Sequence changes in an antibody Fv designed against FES/FPS

The target is the SH2 domain of the proto-oncogene tyrosine-protein kinase FES/FPS. The site centres on a β-strand and takes in neighbouring strands, several loops and one arginine from a helix.

Target sequence: GSSGSSGEVQKPLHEQLWYHGAIPRAEVAELLVHSGDFLVRESQGKQEYVLSVLWDGLPRHFIIQSLDNLYRLEGEGFPSIPLLIDHLLSTQQPLTKKSGVVLHRAVPSGPSSG

Starting antibody Fv: VH: EVQLQQSGAELVRAGSSVKMSCKASGYTFIEFDMNWVKQRPGQGLEWIGYIEPFNGNTKYNEKFKGKTTLTVDKSSSTAYMQLRSLTSEDSAVYFCARLFSESDDDTNSYWGQGTTLTVSS VL: DISMTQGTSSLSARLGDRVTISCRASQDVDNHLNWYQQKPDGTVSLLIYYSSKLASGVPSRFSGSGSGTDYSLTISTLEQEDIATYFCQQDLSITDTFGGGTKLEIK

Backbone model:
Amino acid sequence: GSSGSSGEVQKPLHEQLWYHGAIPRAEVAELLVHSGDFLVRESQGKQEYVLSVLWDGLPRHFIIQSLDNLYRLEGEGFPSIPLLIDHLLSTQQPLTKKSGVVLHRAVPSGPSSG
Amino acid sequence: EVQLQQSGAELVRAGSSVKMSCKASGYTFIEFDMNWVKQRPGQGLEWIGYIEPFNGNTKYNEKFKGKTTLTVDKSSSTAYMQLRSLTSEDSAVYFCARLFSESDDDTNSYWGQGTTLTVSS
Amino acid sequence: DISMTQGTSSLSARLGDRVTISCRASQDVDNHLNWYQQKPDGTVSLLIYYSSKLASGVPSRFSGSGSGTDYSLTISTLEQEDIATYFCQQDLSITDTFGGGTKLEIK
């Protein structure tokens, strides 16, 4: 396919508007307003990337697992986090069977999203 | 610092019920599932179930359905486990634990010190 | 339910030895496999999550490996403080399950 949204998903993680860097877990609750609002951040200590999603009034935080150069939660692994996120958004599949959480709307990181 | 403080040892008669507690501190109680684990003397760990403190939802190991009730008191950040119709098979140490099963910024688990239950005939 | 089997219930090794503890799941757990350590005083702590990642504060002599149904915990150089019982645990399914444990002793 040509550019458009395909081009956006191929940008590095750090250039994605929904990537918030190393913001603390406590600040996430102020950023997520509606069920399905989400962002990606680094965990404390920068050991993991975390997908944070508001669901039924509670922020939920899922470590994005990294193994053999693939990123995943429970299902299919992807070569990049943007591809994983694009898949979850386009298919509306739950992040995990246990949680039933579904991504709905990316929360932008503001003007420094470069 | 995350701490899970469990209630003291219990000696109870067969056929009765017992309720033990697990008080959490050092983290936002409603954000993490609370798990319970049984360990009989000299034996391994057996998962009992968990409770989601935010909404009170529970999941149980099928072996413990009907035996066990998990509850929380959000205002005191305390989880409870009730065991009913006690038999000698229920004599064990019971742990509450925040297991690594959801995201965690420090990538750890946290366990209470255990509550020893002895069921006498 | 997914059952977890640790084929060796007890293992003796010398200080400084390389030790490997095995764990087998009854079905594919897709690397959702954790390792816990229980010290003789009863305290339990996480060692390895997602099959191969070290939990915070865990010494680098510990490592995890495996995929599908077969997983291993390795201690590269056994130390006195490693006397413990080691449990694998899967968290792929809603019903978590632990292996039967492997008690490690120093001979």

All structures, and the effect of every swap, are computed predictions rather than measurements. Numbering runs sequentially along each chain. Binder residues are labelled heavy or light, and residues with neither label belong to the target.

In the starting design, CDR-H3 lies against target Arg60, Phe62 and Ile63 and reaches Arg41. The other heavy loops meet Arg25, Leu58 and Lys98, while the light chain's contacts include Glu48 and the stretch from Gln65 to Leu67.

The first design makes the swap heavy Ser103→Glu in CDR-H3 and gives a predicted gain. The serine rests against Phe62. The glutamate keeps that contact and adds a salt bridge to Arg60 and a hydrogen bond to Thr96, which probably outweigh the loss of packing between heavy Ile30 and Leu58. The swap is carried forward.

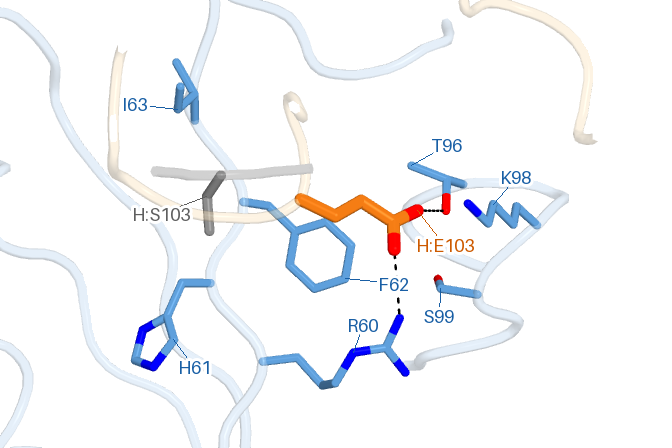
Heavy Ser103→Glu near Arg60, Phe62 and Thr96, with the old side chain in gray, the new one in orange and target residues in blue. In every panel, a dashed line is a polar contact in that particular model; the text counts only contacts that most of the models share.

With heavy Phe54→Leu, heavy Asp105→Ser and light Asp30→Glu, the modelled interface deteriorates sharply. In CDR-H3, the aspartate's salt bridges to Arg25 and Arg41 give way to hydrogen bonds from a neutral serine. The leucine only grazes Leu58, where the CDR-H2 phenylalanine packs, and light position 30 loses its salt bridge to Arg72. Any of these changes could contribute.

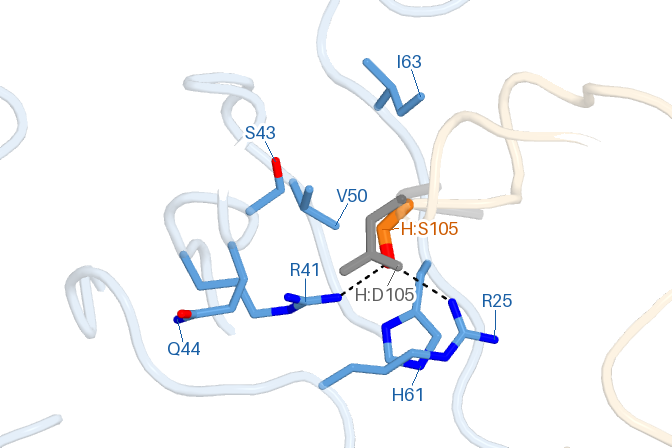
Heavy Asp105→Ser with target Arg25, Arg41 and Val50.

Light Tyr49→Asn, a framework swap, is predicted to be harmful. The tyrosine lies against Glu48 and hydrogen bonds to it, whereas asparagine, probably too short, makes no lasting target contact. Nearby light Lys53 also loses its hydrogen bond to the Ser66 backbone.

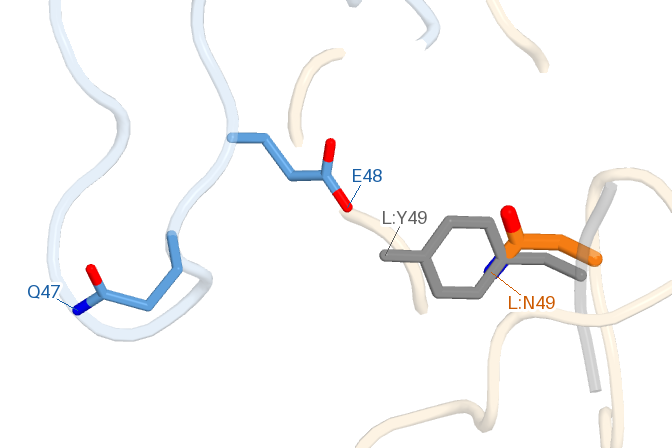
Light Tyr49→Asn beside target Gln47 and Glu48.

Pairing heavy Asp33→Asn with heavy Phe100→Leu brings a large predicted loss. The CDR-H3 phenylalanine packs against Ile63 and the CDR-H1 aspartate brushes Lys98, but neither replacement holds a contact. Hydrogen bonds from heavy Glu103 to Thr96 and from light Lys53 to Ser66 also disappear. Uncovering Ile63 is a plausible cause, although the swaps are not tested separately.

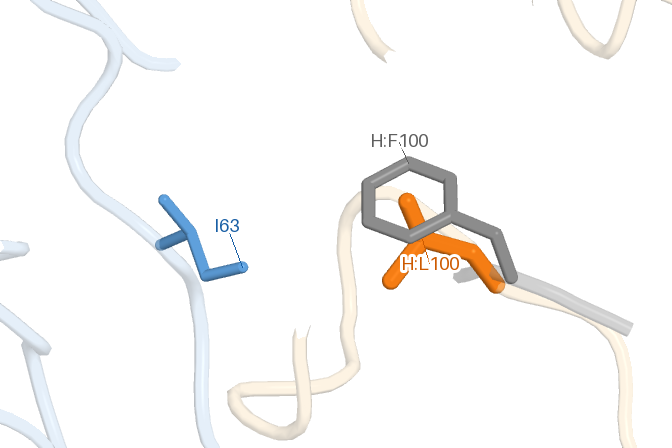
Heavy Phe100→Leu next to target Ile63.

When light Lys53→Gln is made in CDR-L2, the modelled interaction gets weaker. The lysine forms a salt bridge with Glu48 and hydrogen bonds to Gln65 and the Ser66 backbone. Glutamine only skims Ser66, suggesting that this polar patch needs the lysine's charge, its reach or both.

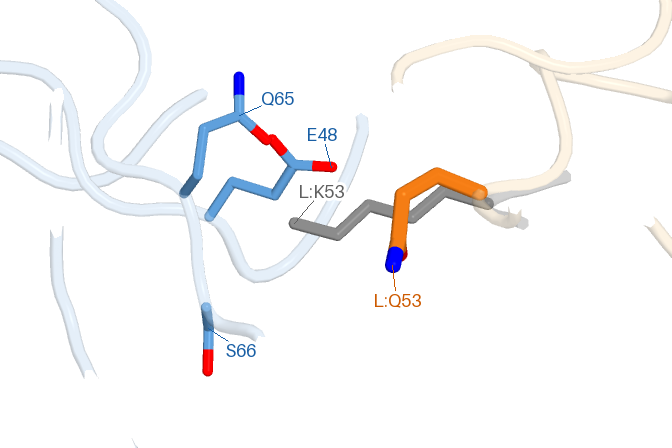
Light Lys53→Gln among target Glu48, Gln65 and Ser66.

Heavy Glu102→Pro and heavy Asp104→Ser, both in CDR-H3, are together expected to help. Proline preserves the backbone hydrogen bond to Ile63, while serine keeps the backbone bond to His61 and adds one to Ile63. Heavy Ile30 regains Leu58, and light Lys53 trades its bond to Gln65 for another to Ser66. The loop may now pair better with the target strand, though neither swap can be credited alone. Both join heavy Glu103 in the best design so far.

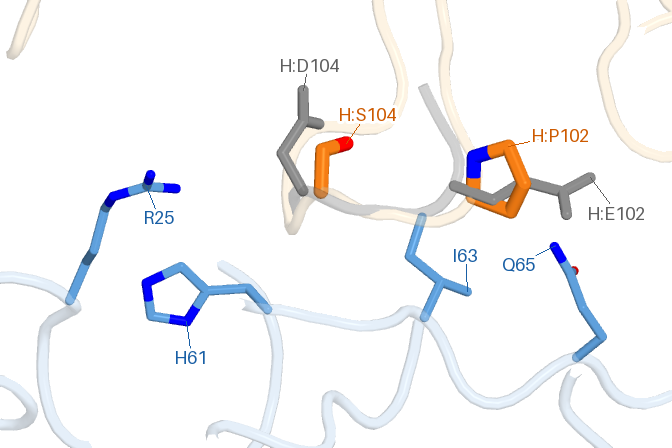
Heavy Glu102→Pro and heavy Asp104→Ser along target His61 and Ile63.

The design with heavy Ser101→Thr and heavy Asp105→Phe shows a large predicted loss. Threonine, like serine, makes only glancing contact with Ile63. Phenylalanine still lies against Arg25, Arg41 and His61, but gives up both arginine salt bridges and the Val50 contact, and heavy Glu103 lets go of Thr96 and Lys98. As with the earlier serine at heavy position 105, the result is consistent with the two arginines favoring a negative partner.

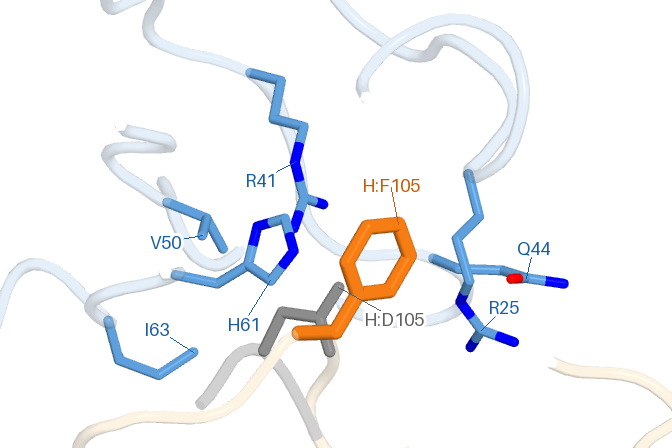
Heavy Asp105→Phe with target Arg25, Arg41, Val50 and His61.

Combining heavy Glu31→Gln, light Asp30→Arg and light Ser56→Asp leaves the modelled interface about as good as before. The CDR-H1 glutamine replaces a salt bridge to Arg25 with hydrogen bonds to Arg25, His61 and the Pro59 backbone. Light position 30 exchanges a faint contact with Arg72 for a bond to the Glu74 backbone, and light position 56 loses its faint contact with Gln47. The changes may offset one another, and none is kept.

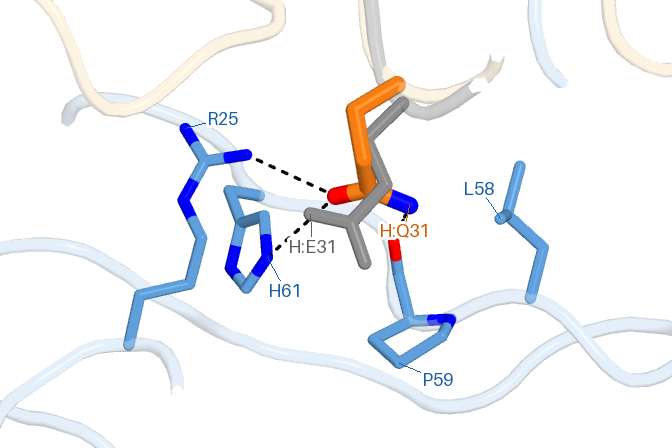
Heavy Glu31→Gln near target Arg25, Pro59 and His61.

Heavy Thr107→Leu in CDR-H3 is expected to hurt. Threonine hydrogen bonds to Gln47, while leucine instead presses against Lys46, Glu48 and Ile63, and heavy Glu103 loses its packing against Lys98. Extra hydrophobic bulk beside a largely charged loop appears to be a poor exchange for the hydrogen bond.

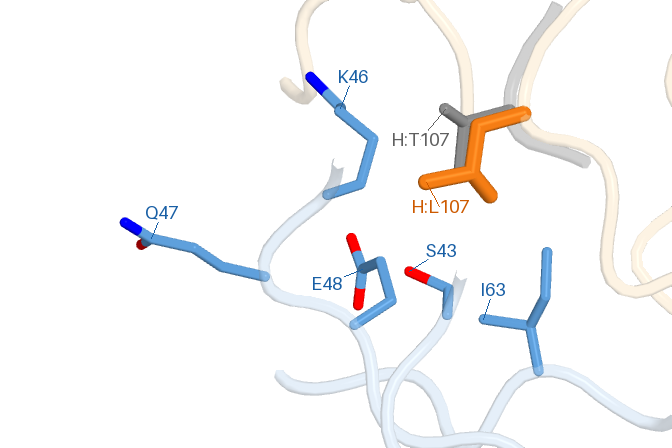
Heavy Thr107→Leu beside target Lys46, Gln47, Glu48 and Ile63.

With heavy Glu103→Asp and light Ser56→Asn, the modelled interaction gets much weaker. Aspartate retains the Arg60 salt bridge and the Phe62 contact but no longer reaches Thr96 or Lys98, and heavy Asp105 loses its packing against Arg41. The light swap merely moves a marginal contact from Gln47 to Lys46. Shortening the acid by one methylene is therefore the likelier cause, though it is not isolated.

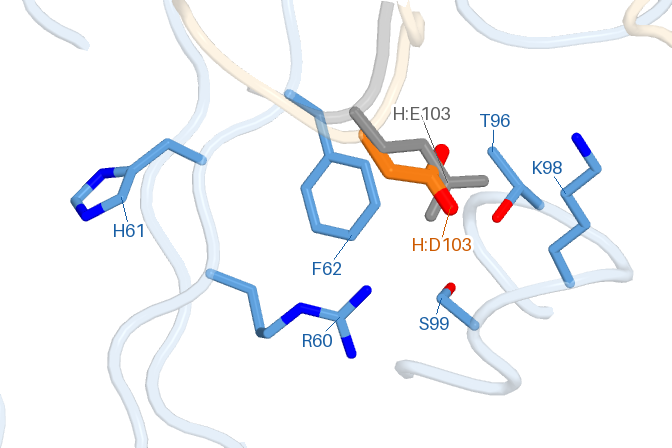
Heavy Glu103→Asp with target Arg60, Phe62, Thr96 and Lys98.

The set of heavy Glu52→Asp, heavy Phe100→Gly and light Ser52→Asp is predicted to be very harmful. Glycine removes the ring that covers Ile63, heavy position 52 loses a slight contact with Lys98, and light position 52 stays at the fringe of Leu67. Heavy Thr107 gains a bond to Lys46, but light Lys53 loses its Glu48 salt bridge and a bond to Ser66, and heavy Asp105 stops packing against Arg41. Heavy Phe100 is again implicated, again alongside other swaps.

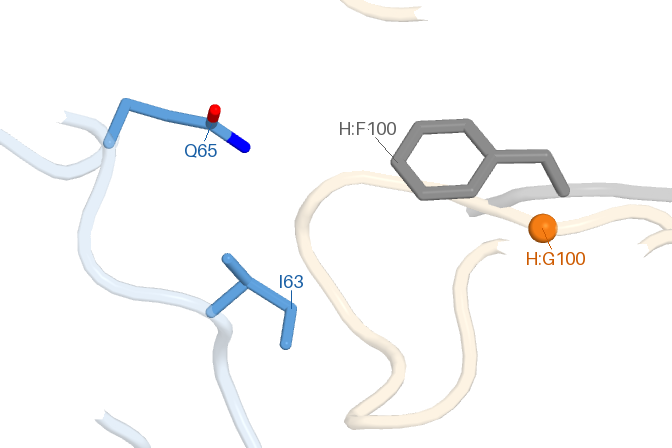
Heavy Phe100→Gly near target Ile63 and Gln65.

Heavy Ser101→Ile, light Tyr50→Thr and light Lys53→Tyr together produce a large predicted loss. In the best design so far, light Tyr50 rests on Gln65 and Leu67, light Lys53 bonds to Glu48 and Ser66, and heavy Ser101 hardly meets Ile63. The variant cannot be placed reliably on the target, so its contacts offer no explanation, and disruption of the CDR-L2 patch remains a conjecture.

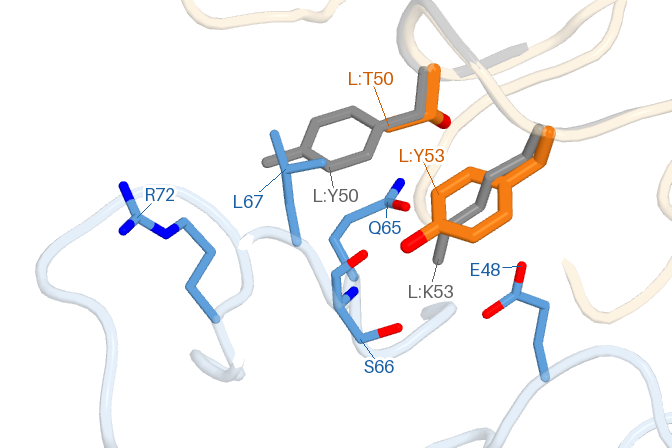
Light Lys53→Tyr and light Tyr50→Thr, overlaid on the earlier design's pose, with target Glu48, Gln65, Ser66 and Leu67.

Heavy Ser104→Gly is predicted to be harmful. Glycine keeps the serine's backbone bond to His61 but loses the one to Ile63, and neighbouring heavy Glu103 comes away from Thr96 and Lys98. The greater flexibility of glycine probably loosens this stretch of CDR-H3.

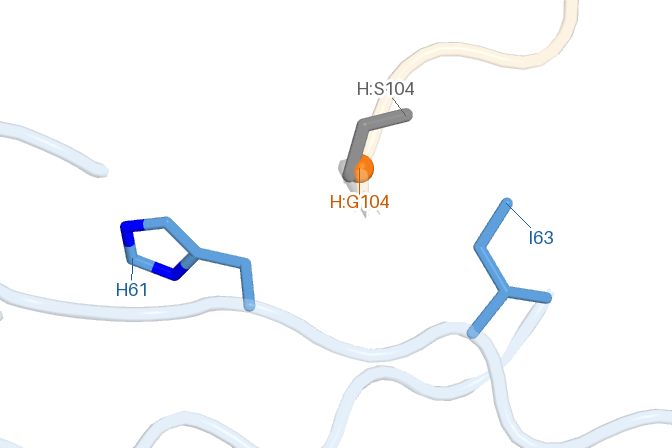
Heavy Ser104→Gly along target His61 and Ile63.

After heavy Tyr50→His, heavy Ser101→Leu and heavy Pro102→Ser, the modelled interface deteriorates markedly. The new serine keeps the backbone bond to Ile63, and much of the change centres on Lys98. That lysine loses the CDR-H2 tyrosine's packing and its salt bridge with heavy Asp33, instead brushing the new leucine and bonding to the backbones of light Asp91 and light Ser93. Light Lys53 regains Gln65, while packing against Leu58 and Thr96 is reduced. The new bonds apparently fail to make up for these losses.

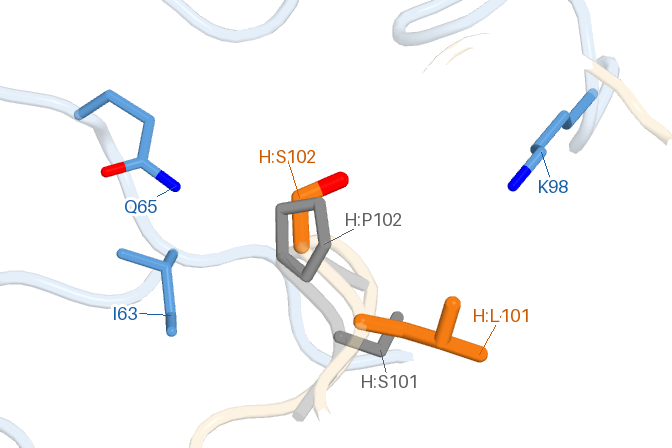
Heavy Pro102→Ser and heavy Ser101→Leu with target Ile63, Gln65 and Lys98.

The combination of heavy Glu103→Asp, heavy Ser104→Glu and light Leu54→Phe is expected to hurt badly. Here the aspartate keeps Phe62 and the Thr96 hydrogen bond but loses Arg60 and Lys98, while heavy position 104 loses its backbone bond to Ile63. Light position 54 remains marginal at Gln47. In both designs containing it, heavy Asp103 holds only one of Arg60 and Thr96, suggesting that it is too short to span them.

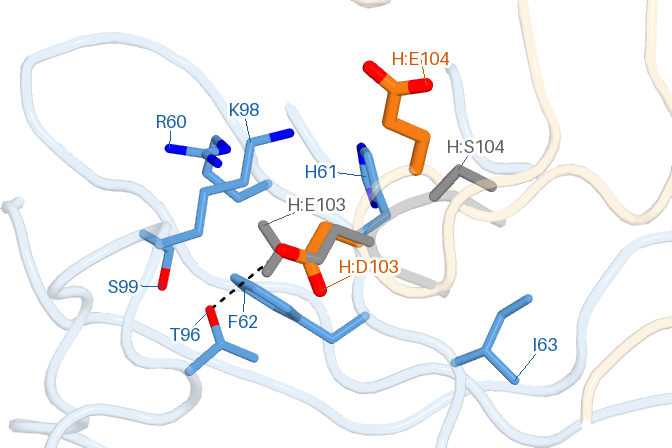
Heavy Glu103→Asp and heavy Ser104→Glu near target Arg60, His61, Phe62, Ile63 and Thr96.

With heavy Pro102→Arg, light Ile94→Ala and light Asp96→Ser, the modelled interaction gets stronger. Arginine maintains the backbone bond to Ile63 and adds packing and a salt bridge with Glu74, an acid that lies close to heavy Glu103. In CDR-L3, alanine gives up the isoleucine's contact with Lys98, and light position 96 has no lasting contact either way. The new charge pair is the most evident explanation, though it is not tested alone. All three swaps are carried forward.

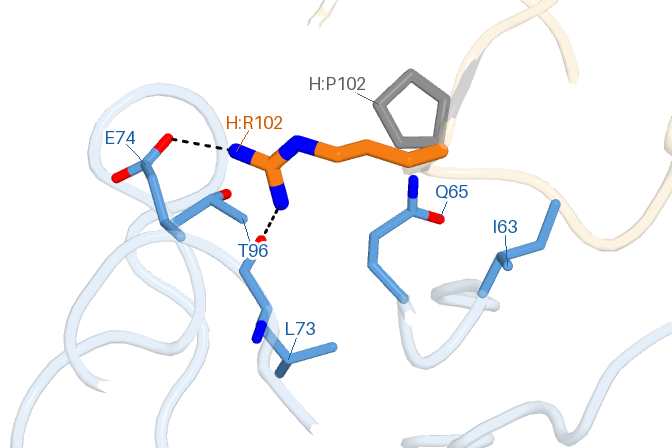
Heavy Pro102→Arg with target Ile63 and Glu74.

Heavy Phe32→Trp in CDR-H1 is predicted to be harmless, with no clear benefit. Either ring lies against Arg25, and the larger one finds no new partner, so phenylalanine stays.

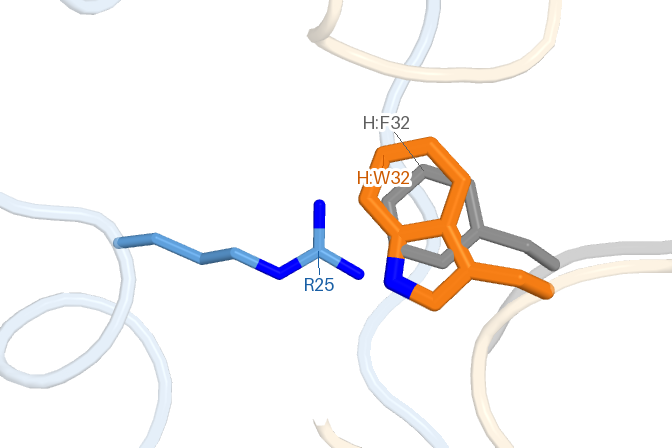
Heavy Phe32→Trp beside target Arg25.

The best design overall carries heavy Glu102→Arg, heavy Ser103→Glu, heavy Asp104→Ser, light Ile94→Ala and light Asp96→Ser. It shows a large predicted gain over the start, and its interface is modelled with confidence.

Final sequence: VH: EVQLQQSGAELVRAGSSVKMSCKASGYTFIEFDMNWVKQRPGQGLEWIGYIEPFNGNTKYNEKFKGKTTLTVDKSSSTAYMQLRSLTSEDSAVYFCARLFSRESDDTNSYWGQGTTLTVSS VL: DISMTQGTSSLSARLGDRVTISCRASQDVDNHLNWYQQKPDGTVSLLIYYSSKLASGVPSRFSGSGSGTDYSLTISTLEQEDIATYFCQQDLSATSTFGGGTKLEIK

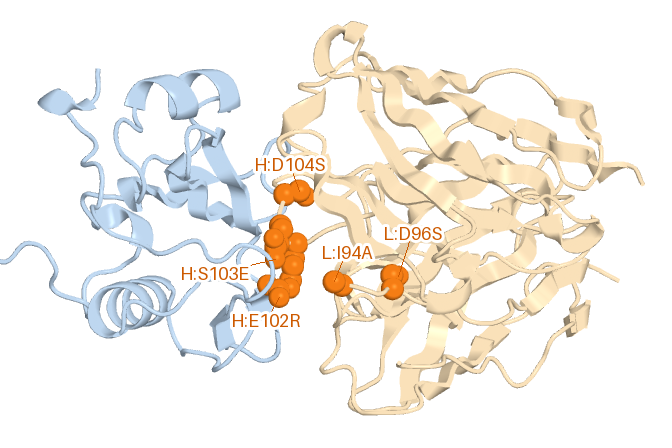
The final complex, with the target in pale blue, the binder in pale orange and side chains that differ from the start as orange spheres.

Against this target, the predictions favor a CDR-H3 that pairs its backbone with His61 and Ile63 and matches the surrounding charges. That means arginine at heavy 102 for Glu74, glutamate at heavy 103 to span Arg60 and Thr96, serine at heavy 104 to support the pairing, and aspartate at heavy 105 for Arg25 and Arg41. Heavy Phe100 covers Ile63, and heavy Thr107 supplies a small polar partner for Gln47. On the flanks, light Tyr49 and light Lys53 hold Glu48, light Tyr50 covers Gln65 and Leu67, and heavy Asp33 and heavy Tyr50 engage Lys98.

Predictions for single swaps argue against glycine at heavy 104, leucine at heavy 107, asparagine at light 49 and glutamine at light 53. Those for combined swaps suggest, less directly, avoiding a shorter acid at heavy 103, a neutral residue at heavy 105, a larger residue at heavy 101 and loss of the ring at heavy 100.